# Substitutions in an antibody Fv against a glutaredoxin domain-containing protein

The target is a glutaredoxin domain-containing protein from *Falseniella ignava*.

Target sequence, possibly a single domain: MNRLFYSDKCPQTEPFMAQLDQHQIPYEAININESIANLKQFLQYRDQRNEFDAIRQTAVGVPLLIDSSDHLYFDVQQAVEQLA

Starting Fv, with heavy (HC) and light (LC) chains each numbered sequentially: VH: DVQLQESGPSLVKPSQTLSLTCSVTGDSVSSISMSWIRKFPGNRLEYMGYVSYGGRTHYNPSLKSRISITRDTSKNQYYLDLNSVTTEDTATYYCANSTGEYWGQGTLVTVSA VL: DIVLTQSPATLSVTPGNSVSLSCRASQSVNIFLHWYQQKSHESPRLLIKYSSKLQSGIPSRFRGRGRGTRFRLSINSVETEDFGMYFCQQNQSLTFTFGGGTKLEIK

The predicted pose of the binder on its target:
């Protein structure tokens, strides 16, 4: 199951979800603001994965789609290209 | 198999609201984003908008002030309302899933005084 | 809005011959370009999605290619059942757009 880590405070969430929905890509939505447990799941990726190296100092890194093979997608168009 | 069918009036008067229903049946009615598309006389196709299974909507900006797309998941039905119609809204109206694998048969709606 | 321009508007062909239909986008749609067939009094039928993915139940004589702004649909050895309208459609943007169509007719 694909997992979408998002913040309900982030304006980029809506366009990202719309593209996933429009292309019929299923996902579990995980709001990092909803609980500490959700935030900790996200931070394990953010703190350990090299894909965050370019943005770690300047952005939170959400919305983030993670597929069932643990591939990370910050760009929804790339996610659609690979998963649709 | 998933089957889609449009229903509603075939004749609507100018200035009224056009209301259509898309009914979904089949083996597996999983998470579906449903789009409404219309075909004008002369074979021009126009995307009108969609609603996702989660209730998120997107509308063609050309229709933004007049269109509403909603759903009732307990009935597996999706609805189109188009307000303030004119004769230029005469078209065949289709519902389809957003990736285009399933289409209804289409329903012709004529807008005439 | 992303404008899709299809050419030619009408293509006359003798069954058994091959054809190629063109779709050009006003800006890049990456691979998010899809092809439909619509015969008279029928609903559109999805043939190819994402530029080149042939859909289940569609004969292998249909092939799609392209990326960016230029796309083609090829039909090898056209059969009488292939006559009708062909539309391209993009969903790179949330506002889907369709091309004006190519009518494939018997010569």
């Amino acid at each position: 199951m694909n997992r979408l880590f998002y913040s309900d405070k982030c304006p980029q969430t809506e366009p990202f979800m719309a593209q996933l929905d429009q292309h019929q890509i299923p996902y579990e939505a995980i709001n990092i603001n909803e609980s500490i447990a959700n935030l900790k799941q996200f931070l394990q990726y953010r703190d350990q994965r090299n894909e965050f190296d370019a943005i770690r100092q300047t952005a939170v890194g959400v919305p983030l789609l993670i597929d069932s093979s643990d591939h990370l997608y910050f760009d929804v168009q790339q996610a659609v290209e690979q998963l649709a | 198999d998933v089957q889609l069918q449009e229903s509603g009036p075939s004749l609507v008067k100018p200035s009224q609201t056009l209301s259509l229903t898309c009914s979904v049946t089949g083996d597996s009615v999983s998470s579906i984003s449903m789009s409404w598309i219309r075909k004008f006389p002369g074979n021009r196709l126009e995307y009108m908008g969609y609603v996702s299974y989660g209730g998120r909507t997107h509308y063609n900006p050309s229709l933004k002030s007049r269109i509403s797309i909603t759903r009732d998941t307990s009935k597996n039905q999706y609805y189109l309302d188009l307000n303030s119609v004119t004769t230029e809204d005469t078209a065949t109206y289709y519902c389809a899933n957003s990736t285009g694998e399933y289409w209804g048969q289409g329903t012709l709606v004529t807008v005439s005084a | 809005d992303i404008v899709l321009t299809q050419s030619p508007a009408t293509l006359s062909v003798t069954p058994g011959n091959s054809v190629s239909l063109s779709c050009r986008a006003s800006q890049s749609v990456n691979i998010f370009l899809h092809w439909y067939q619509q015969k008279s009094h029928e609903s559109p039928r999805l043939l190819i999605k994402y530029s080149s993915k042939l859909q289940s139940g569609i004969p292998s004589r249909f092939r799609g290619r392209g990326r960016g702004t230029r796309f083609r649909l090829s039909i090898n050895s056209v059969e009488t059942e292939d006559f009708g309208m062909y539309f391209c459609q993009q969903n790179q943007s949330l506002t889907f757009t369709f091309g004006g169509g190519t009518k494939l007719e018997i010569k």

All structures and binding effects described here are computed predictions, and none is an experimental measurement.

## 1. LC Q92F

The starting Fv is the first reference. LC Gln92 in CDR-L3, whose backbone hydrogen-bonds to target Gln19, becomes phenylalanine. Predicted affinity is essentially unchanged, and the substitution is not kept. The backbone bond persists and the ring rests against target Gln77, an added contact that appears to bring little net benefit.

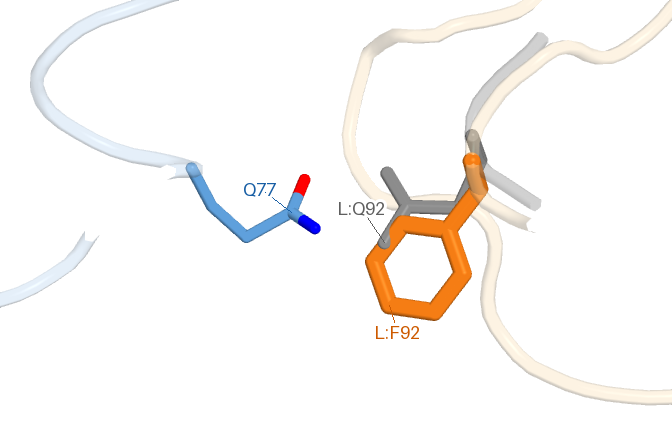
LC Q92F, with the old side chain in gray, the new one in orange and target Gln77 in blue. In every panel, a dashed line is a polar contact in that particular model; a bond that most other predictions lack is treated as absent in the text.

## 2. HC R56F

Phenylalanine replaces HC Arg56, a CDR-H2 residue that forms a salt bridge with target Glu14 and lies against Met17. Predicted binding is far weaker, and the complex cannot be modelled reliably. A ring might suit the methionine but cannot pair with a carboxylate, so the lost charge is a likely cause.

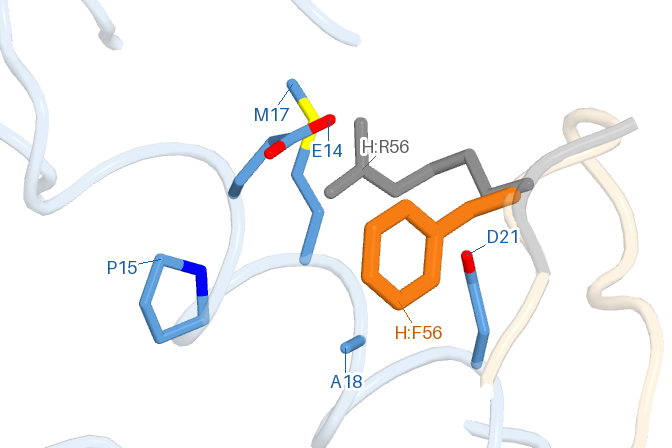
HC R56F overlaid on the reference pose, with target Glu14, Met17 and Asp21.

## 3. LC F32G

LC Phe32 in CDR-L1 contacts target His23, Gln77 and Val80, and this design reduces it to glycine. Predicted affinity falls sharply, with no dependable binding geometry. Removing the ring probably leaves a gap where it spanned two helical segments of the target, and glycine may also loosen the loop.

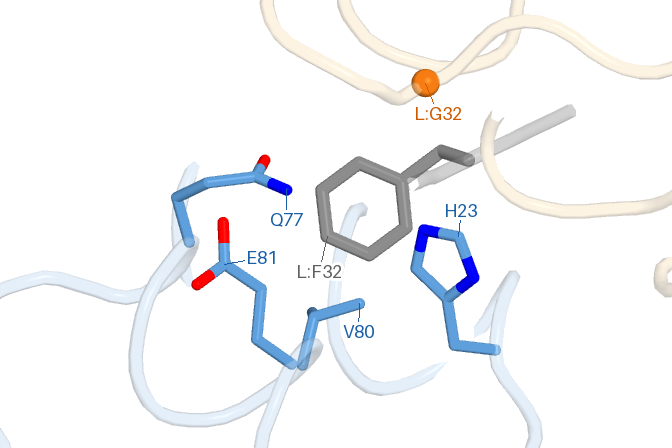
LC F32G with target His23, Gln77, Val80 and Glu81.

## 4. HC Y50N and HC T99S

HC Tyr50 in CDR-H2, which hydrogen-bonds to the backbone of target Ala18 and touches Gln22, becomes asparagine. HC Thr99 in CDR-H3, which lies against target His23 and Gln24, becomes serine. The design is a poorer predicted binder, and its placement is uncertain. Both smaller side chains may give up packing, but their effects cannot be separated.

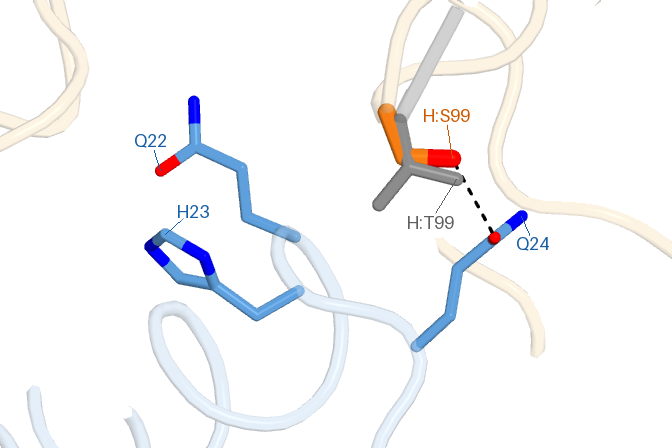
HC T99S with target Gln22, His23 and Gln24.

## 5. LC Y50L

Leucine replaces LC Tyr50 in CDR-L2, which hydrogen-bonds to target His23 and contacts both it and Ala84. Predicted binding is weaker, and the new contacts cannot be assigned. Leucine is hydrophobic but has neither a hydroxyl nor a flat ring, both plausibly useful beside a histidine.

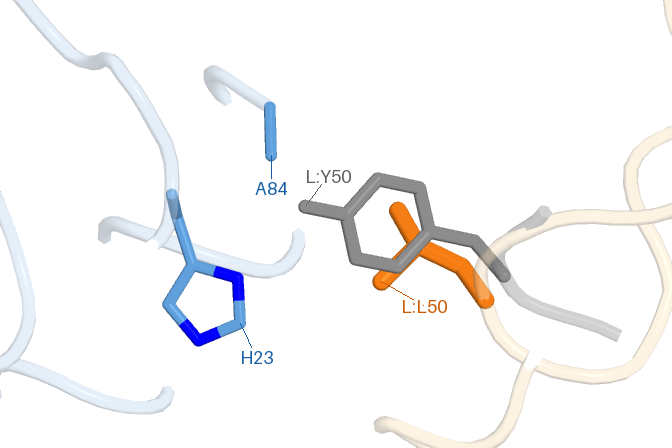
LC Y50L with target His23 and Ala84.

## 6. LC N91D

LC Asn91 in CDR-L3 touches target His23 and hydrogen-bonds to it through the backbone. With aspartate in its place, predicted affinity falls steeply, and no reliable complex emerges. The two side chains are nearly identical in size, which suggests a penalty for placing negative charge within this part of the interface.

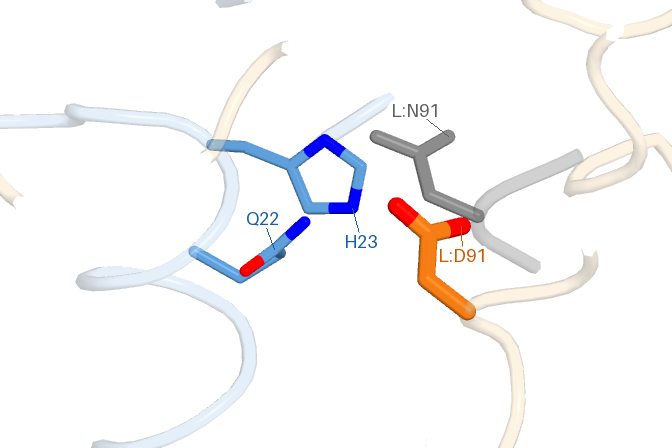
LC N91D with target Gln22 and His23.

## 7. LC K53R and LC N91T

LC Lys53 in CDR-L2, which hydrogen-bonds to the backbone of target Ala84, becomes arginine, while LC Asn91 beside target His23 becomes threonine. This design is a better predicted binder than the starting Fv and replaces it as the reference.

LC Arg53 keeps the bond to target Ala84, and LC Thr91 keeps the backbone bond to His23 without the earlier packing. Elsewhere, framework residue HC Tyr47 gains a hydrogen bond to target Gln22. The interface may settle into a closer fit, although neither substitution can be credited alone.

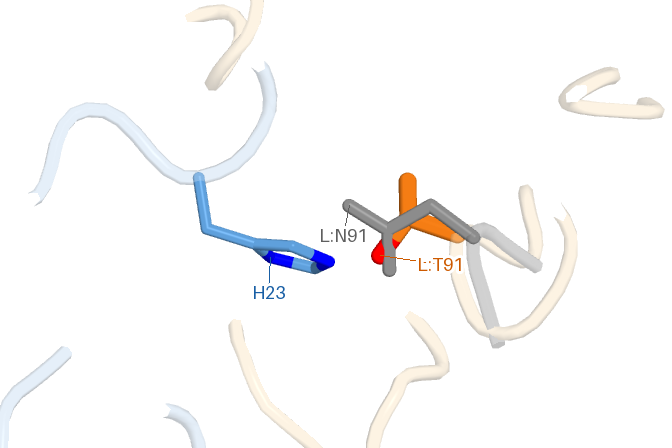
LC N91T with target His23.

## 8. HC I32N

Asparagine replaces HC Ile32, a CDR-H1 residue that only grazes target Gln24. Predicted affinity falls relative to the new reference. The asparagine is just as marginal a contact, and LC Leu94 gains packing with target Pro15, so the contacts do not explain the loss. Isoleucine may help support the loop itself.

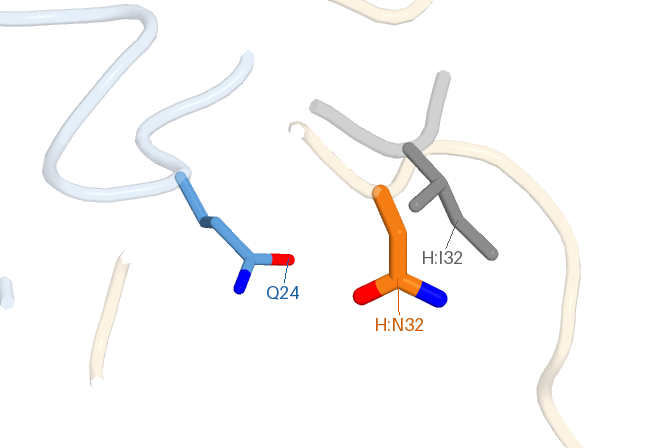
HC I32N with target Gln24.

## 9. HC R56L and HC S98F

In the current reference, HC Arg56 forms salt bridges with target Glu14 and Asp21 and touches Met17 and Ala18. It becomes leucine, while HC Ser98 in CDR-H3, which sits against target Gln22, becomes phenylalanine. The result is a much poorer predicted binder with no well-defined pose. Lost charge pairing, crowding by the ring, or both could be responsible.

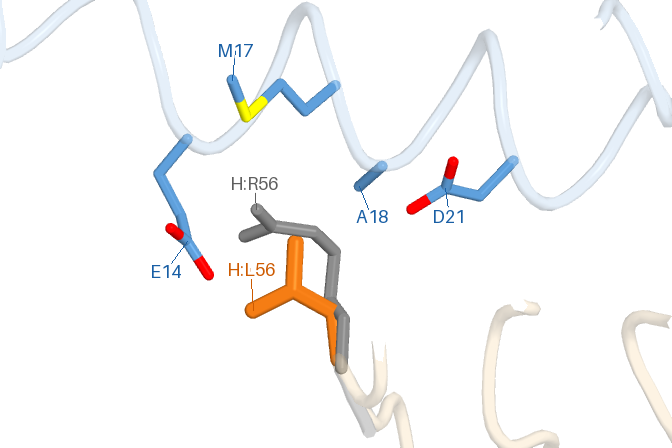
HC R56L overlaid on the reference pose, with target Glu14, Met17, Ala18 and Asp21.

## 10. HC Y50L and HC S52D

Two CDR-H2 residues change: HC Tyr50, next to target Gln22, becomes leucine, and HC Ser52, next to target Asp21, becomes aspartate. Predicted binding is much weaker, and the Fv cannot be placed with confidence. Repulsion between neighboring carboxylates is plausible, but loss of the tyrosine may also contribute.

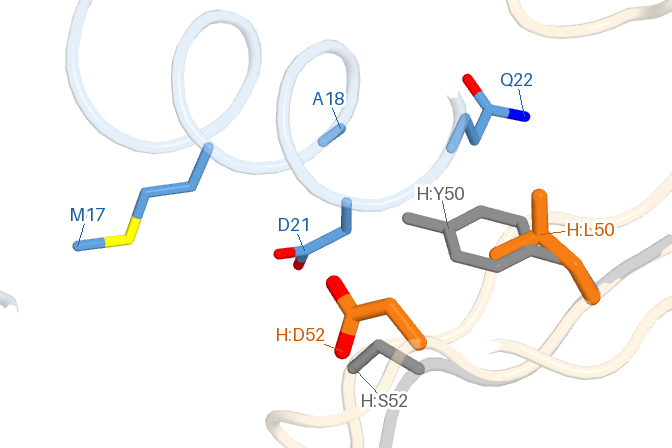
HC Y50L and HC S52D overlaid on the reference pose, with target Ala18, Asp21 and Gln22.

## 11. HC S98T

Threonine adds a methyl group to HC Ser98, which contacts target Gln22. Predicted affinity falls. HC Thr98 retains that contact and adds a hydrogen bond to the Gln22 backbone, while HC Arg56 exchanges its salt bridge with target Glu14 for a hydrogen bond to Tyr27. The extra bulk may shift the heavy chain at a cost that outweighs the local gain.

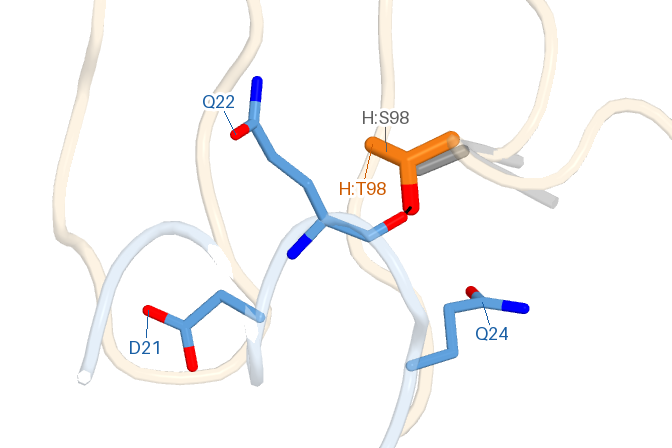
HC S98T with target Asp21, Gln22 and Gln24.

## 12. HC S98N

The same HC Ser98, against target Gln22, now becomes asparagine. This design is a far poorer predicted binder, and its contacts cannot be resolved. Taken with the threonine result, this suggests that the site has little room for anything larger than serine, even a polar residue.

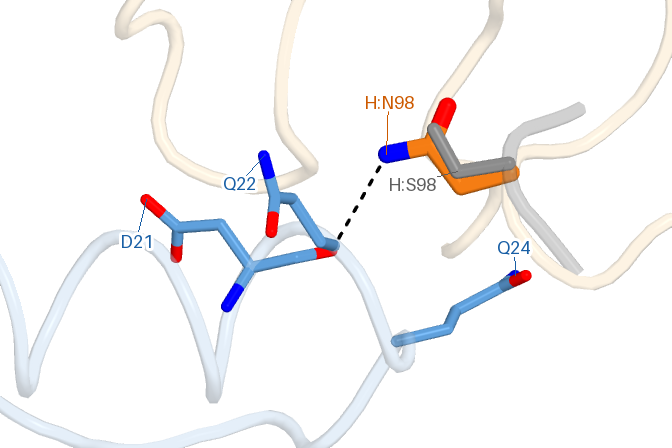
HC S98N with target Asp21, Gln22 and Gln24.

## 13. HC S33Y

HC Ser33 in CDR-H1 hydrogen-bonds to the backbone of target Asp21 and, through its own backbone, to Gln24. With tyrosine here, predicted binding is weaker. The ring touches both target residues but neither bond survives. HC Arg56 also loses target Glu14 and Met17 while reaching Tyr27, and LC Leu94 picks up target Pro15. The new contacts apparently do not repay those displaced.

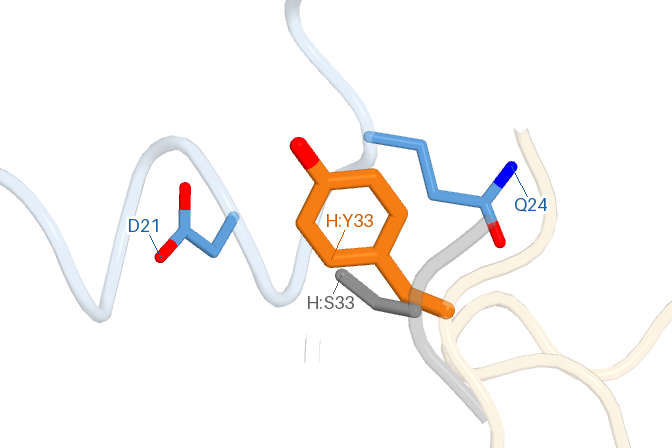
HC S33Y with target Asp21 and Gln24.

## 14. HC T99N

Asparagine replaces HC Thr99, which rests on target His23 and Gln24. Predicted affinity falls. HC Asn99 stays against Gln24 and forms a backbone-to-backbone hydrogen bond with target Gln22, but leaves His23.

Elsewhere, the salt bridges from HC Arg56 to target Glu14 and from LC Arg67 to target Glu81 disappear, as does the bond from LC Thr91 to target His23. New contacts with target Pro15, Tyr27 and Gln77 seem insufficient to offset this broad rearrangement.

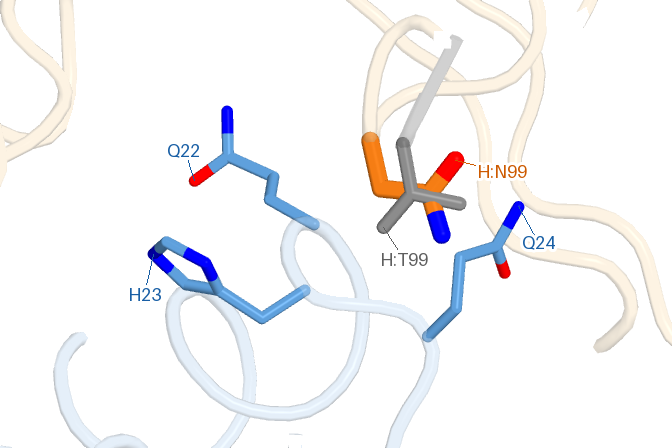
HC T99N with target Gln22, His23 and Gln24.

## 15. HC R56D

Aspartate reverses the charge of HC Arg56, the partner of target Glu14 and Asp21. Predicted binding is far weaker, with no trustworthy model of the complex. The acidic patch probably repels aspartate, and the losses in designs with neutral replacements also fit a need for positive charge.

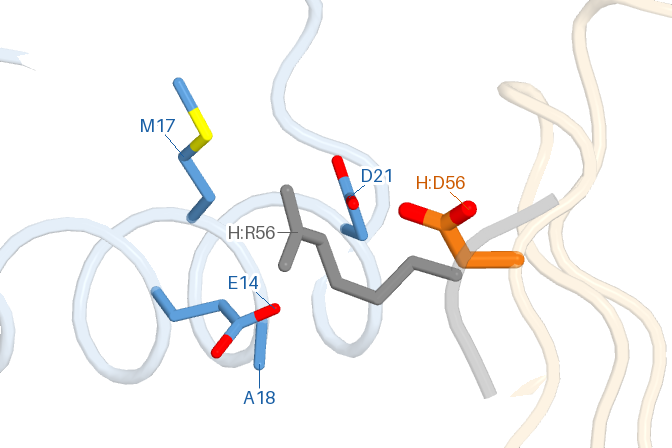
HC R56D with target Glu14, Met17, Ala18 and Asp21.

## 16. HC S52Y and HC H58Y

Tyrosines replace two CDR-H2 residues: HC Ser52, which contacts target Asp21, and HC His58, which scarcely reaches target Gln22. Predicted affinity falls sharply, and the binding mode is uncertain. A large ring may not fit in the serine's space, although this design alone cannot distinguish the substitutions.

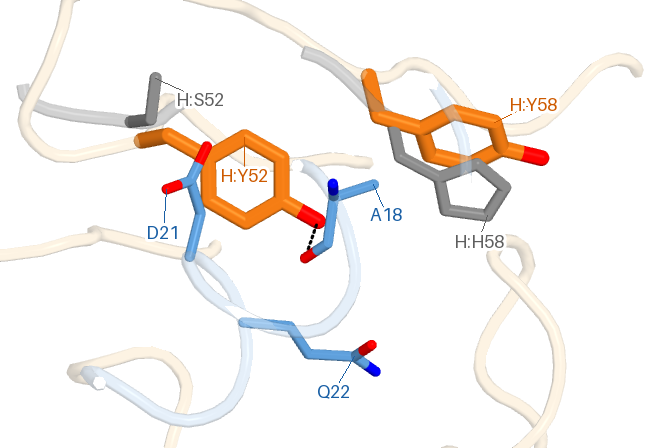
HC S52Y and HC H58Y with target Ala18, Asp21 and Gln22.

## 17. LC Q92Y

The reference is still design 7, in which LC Gln92 makes a backbone hydrogen bond to target Gln19. Changing it to tyrosine gives a better predicted binder, which becomes the reference. LC Tyr92 gives up that bond and lies against target Gln77, while LC Leu94 gains contact with target Pro15.

Phenylalanine also reaches Gln77 in design 1, without benefit, so ring packing alone is an incomplete explanation. The hydroxyl may matter, or the substitutions inherited from design 7 may change how the ring sits.

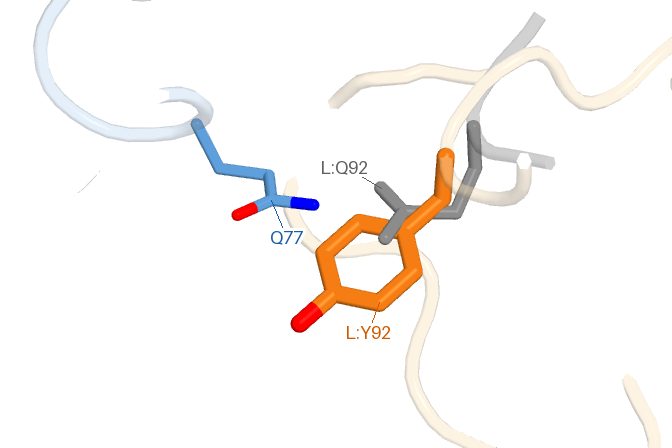
LC Q92Y with target Gln77.

## 18. HC H58Y

HC His58, which has no persistent target contact in this reference, becomes tyrosine, this time with HC Ser52 retained. Predicted affinity rises, and the substitution is kept.

HC Tyr58 only brushes target Gln22, so its effect is probably indirect, perhaps through positioning HC Tyr50. That residue gains a hydrogen bond to target Asp21 and contact with Ala18, which HC Arg56 no longer touches. LC Tyr92 also adds a backbone bond to target Gln77. The result points to HC S52Y as the likelier liability in design 16, although the backgrounds differ.

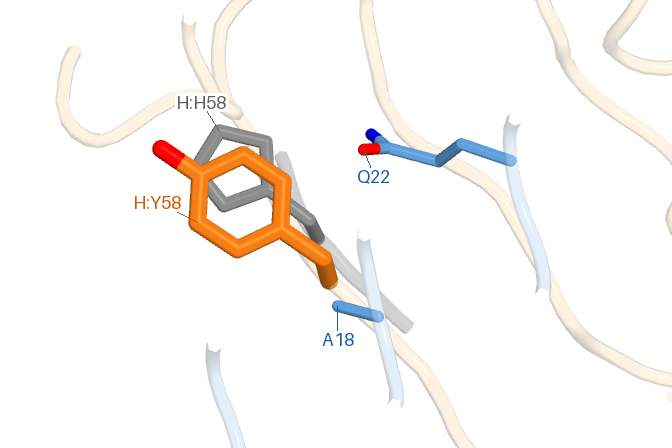
HC H58Y with target Ala18 and Gln22.

## Final design

Design 18 is the best overall, combining HC H58Y with LC K53R, N91T and Q92Y. It is a far better predicted binder than the starting Fv, and its interface is modelled with confidence.

Final sequence: VH: DVQLQESGPSLVKPSQTLSLTCSVTGDSVSSISMSWIRKFPGNRLEYMGYVSYGGRTYYNPSLKSRISITRDTSKNQYYLDLNSVTTEDTATYYCANSTGEYWGQGTLVTVSA VL: DIVLTQSPATLSVTPGNSVSLSCRASQSVNIFLHWYQQKSHESPRLLIKYSSRLQSGIPSRFRGRGRGTRFRLSINSVETEDFGMYFCQQTYSLTFTFGGGTKLEIK

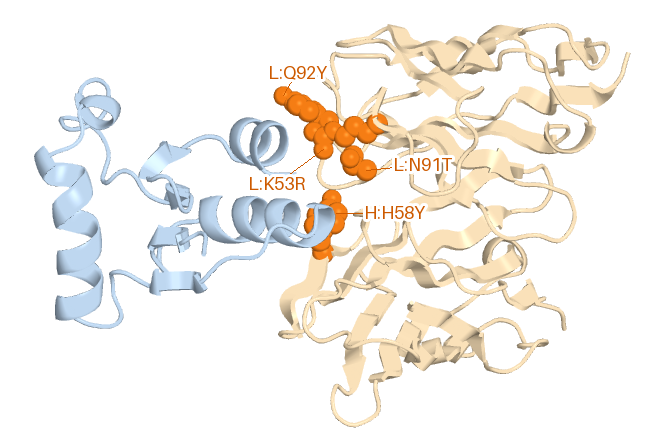
The final complex, with the target in pale blue, the Fv in pale orange and side chains that differ from the start as orange spheres.

## What the target wants from a binder

Around target Asp21, the predictions favor a long, positively charged side chain, HC Arg56, together with small polar residues at HC Ser33 and probably HC Ser52. Along target Gln22 to Gln24, they favor the compact hydroxyl-bearing pair HC Ser98 and Thr99. HC Tyr47, HC Tyr50, LC Leu94 and LC Phe96 surround target Gln22, with tyrosine preferred to histidine at the peripheral HC position 58.

Across target His23 and the stretch from Gln77 to Ala84, the predictions favor aromatic residues: LC Phe32, Tyr50 and Tyr92. Neutral LC Thr91 and basic LC Arg53 are favored as a pair, and framework residue LC Arg67 supplies a countercharge for target Glu81.

The predictions argue against acidic residues at HC position 56, LC position 91 and possibly HC position 52, against removing the contacting rings, and against enlarging the interface serines or HC Thr99. An added hydrogen bond or packing contact is not enough by itself, particularly when it comes with the loss of salt bridges elsewhere.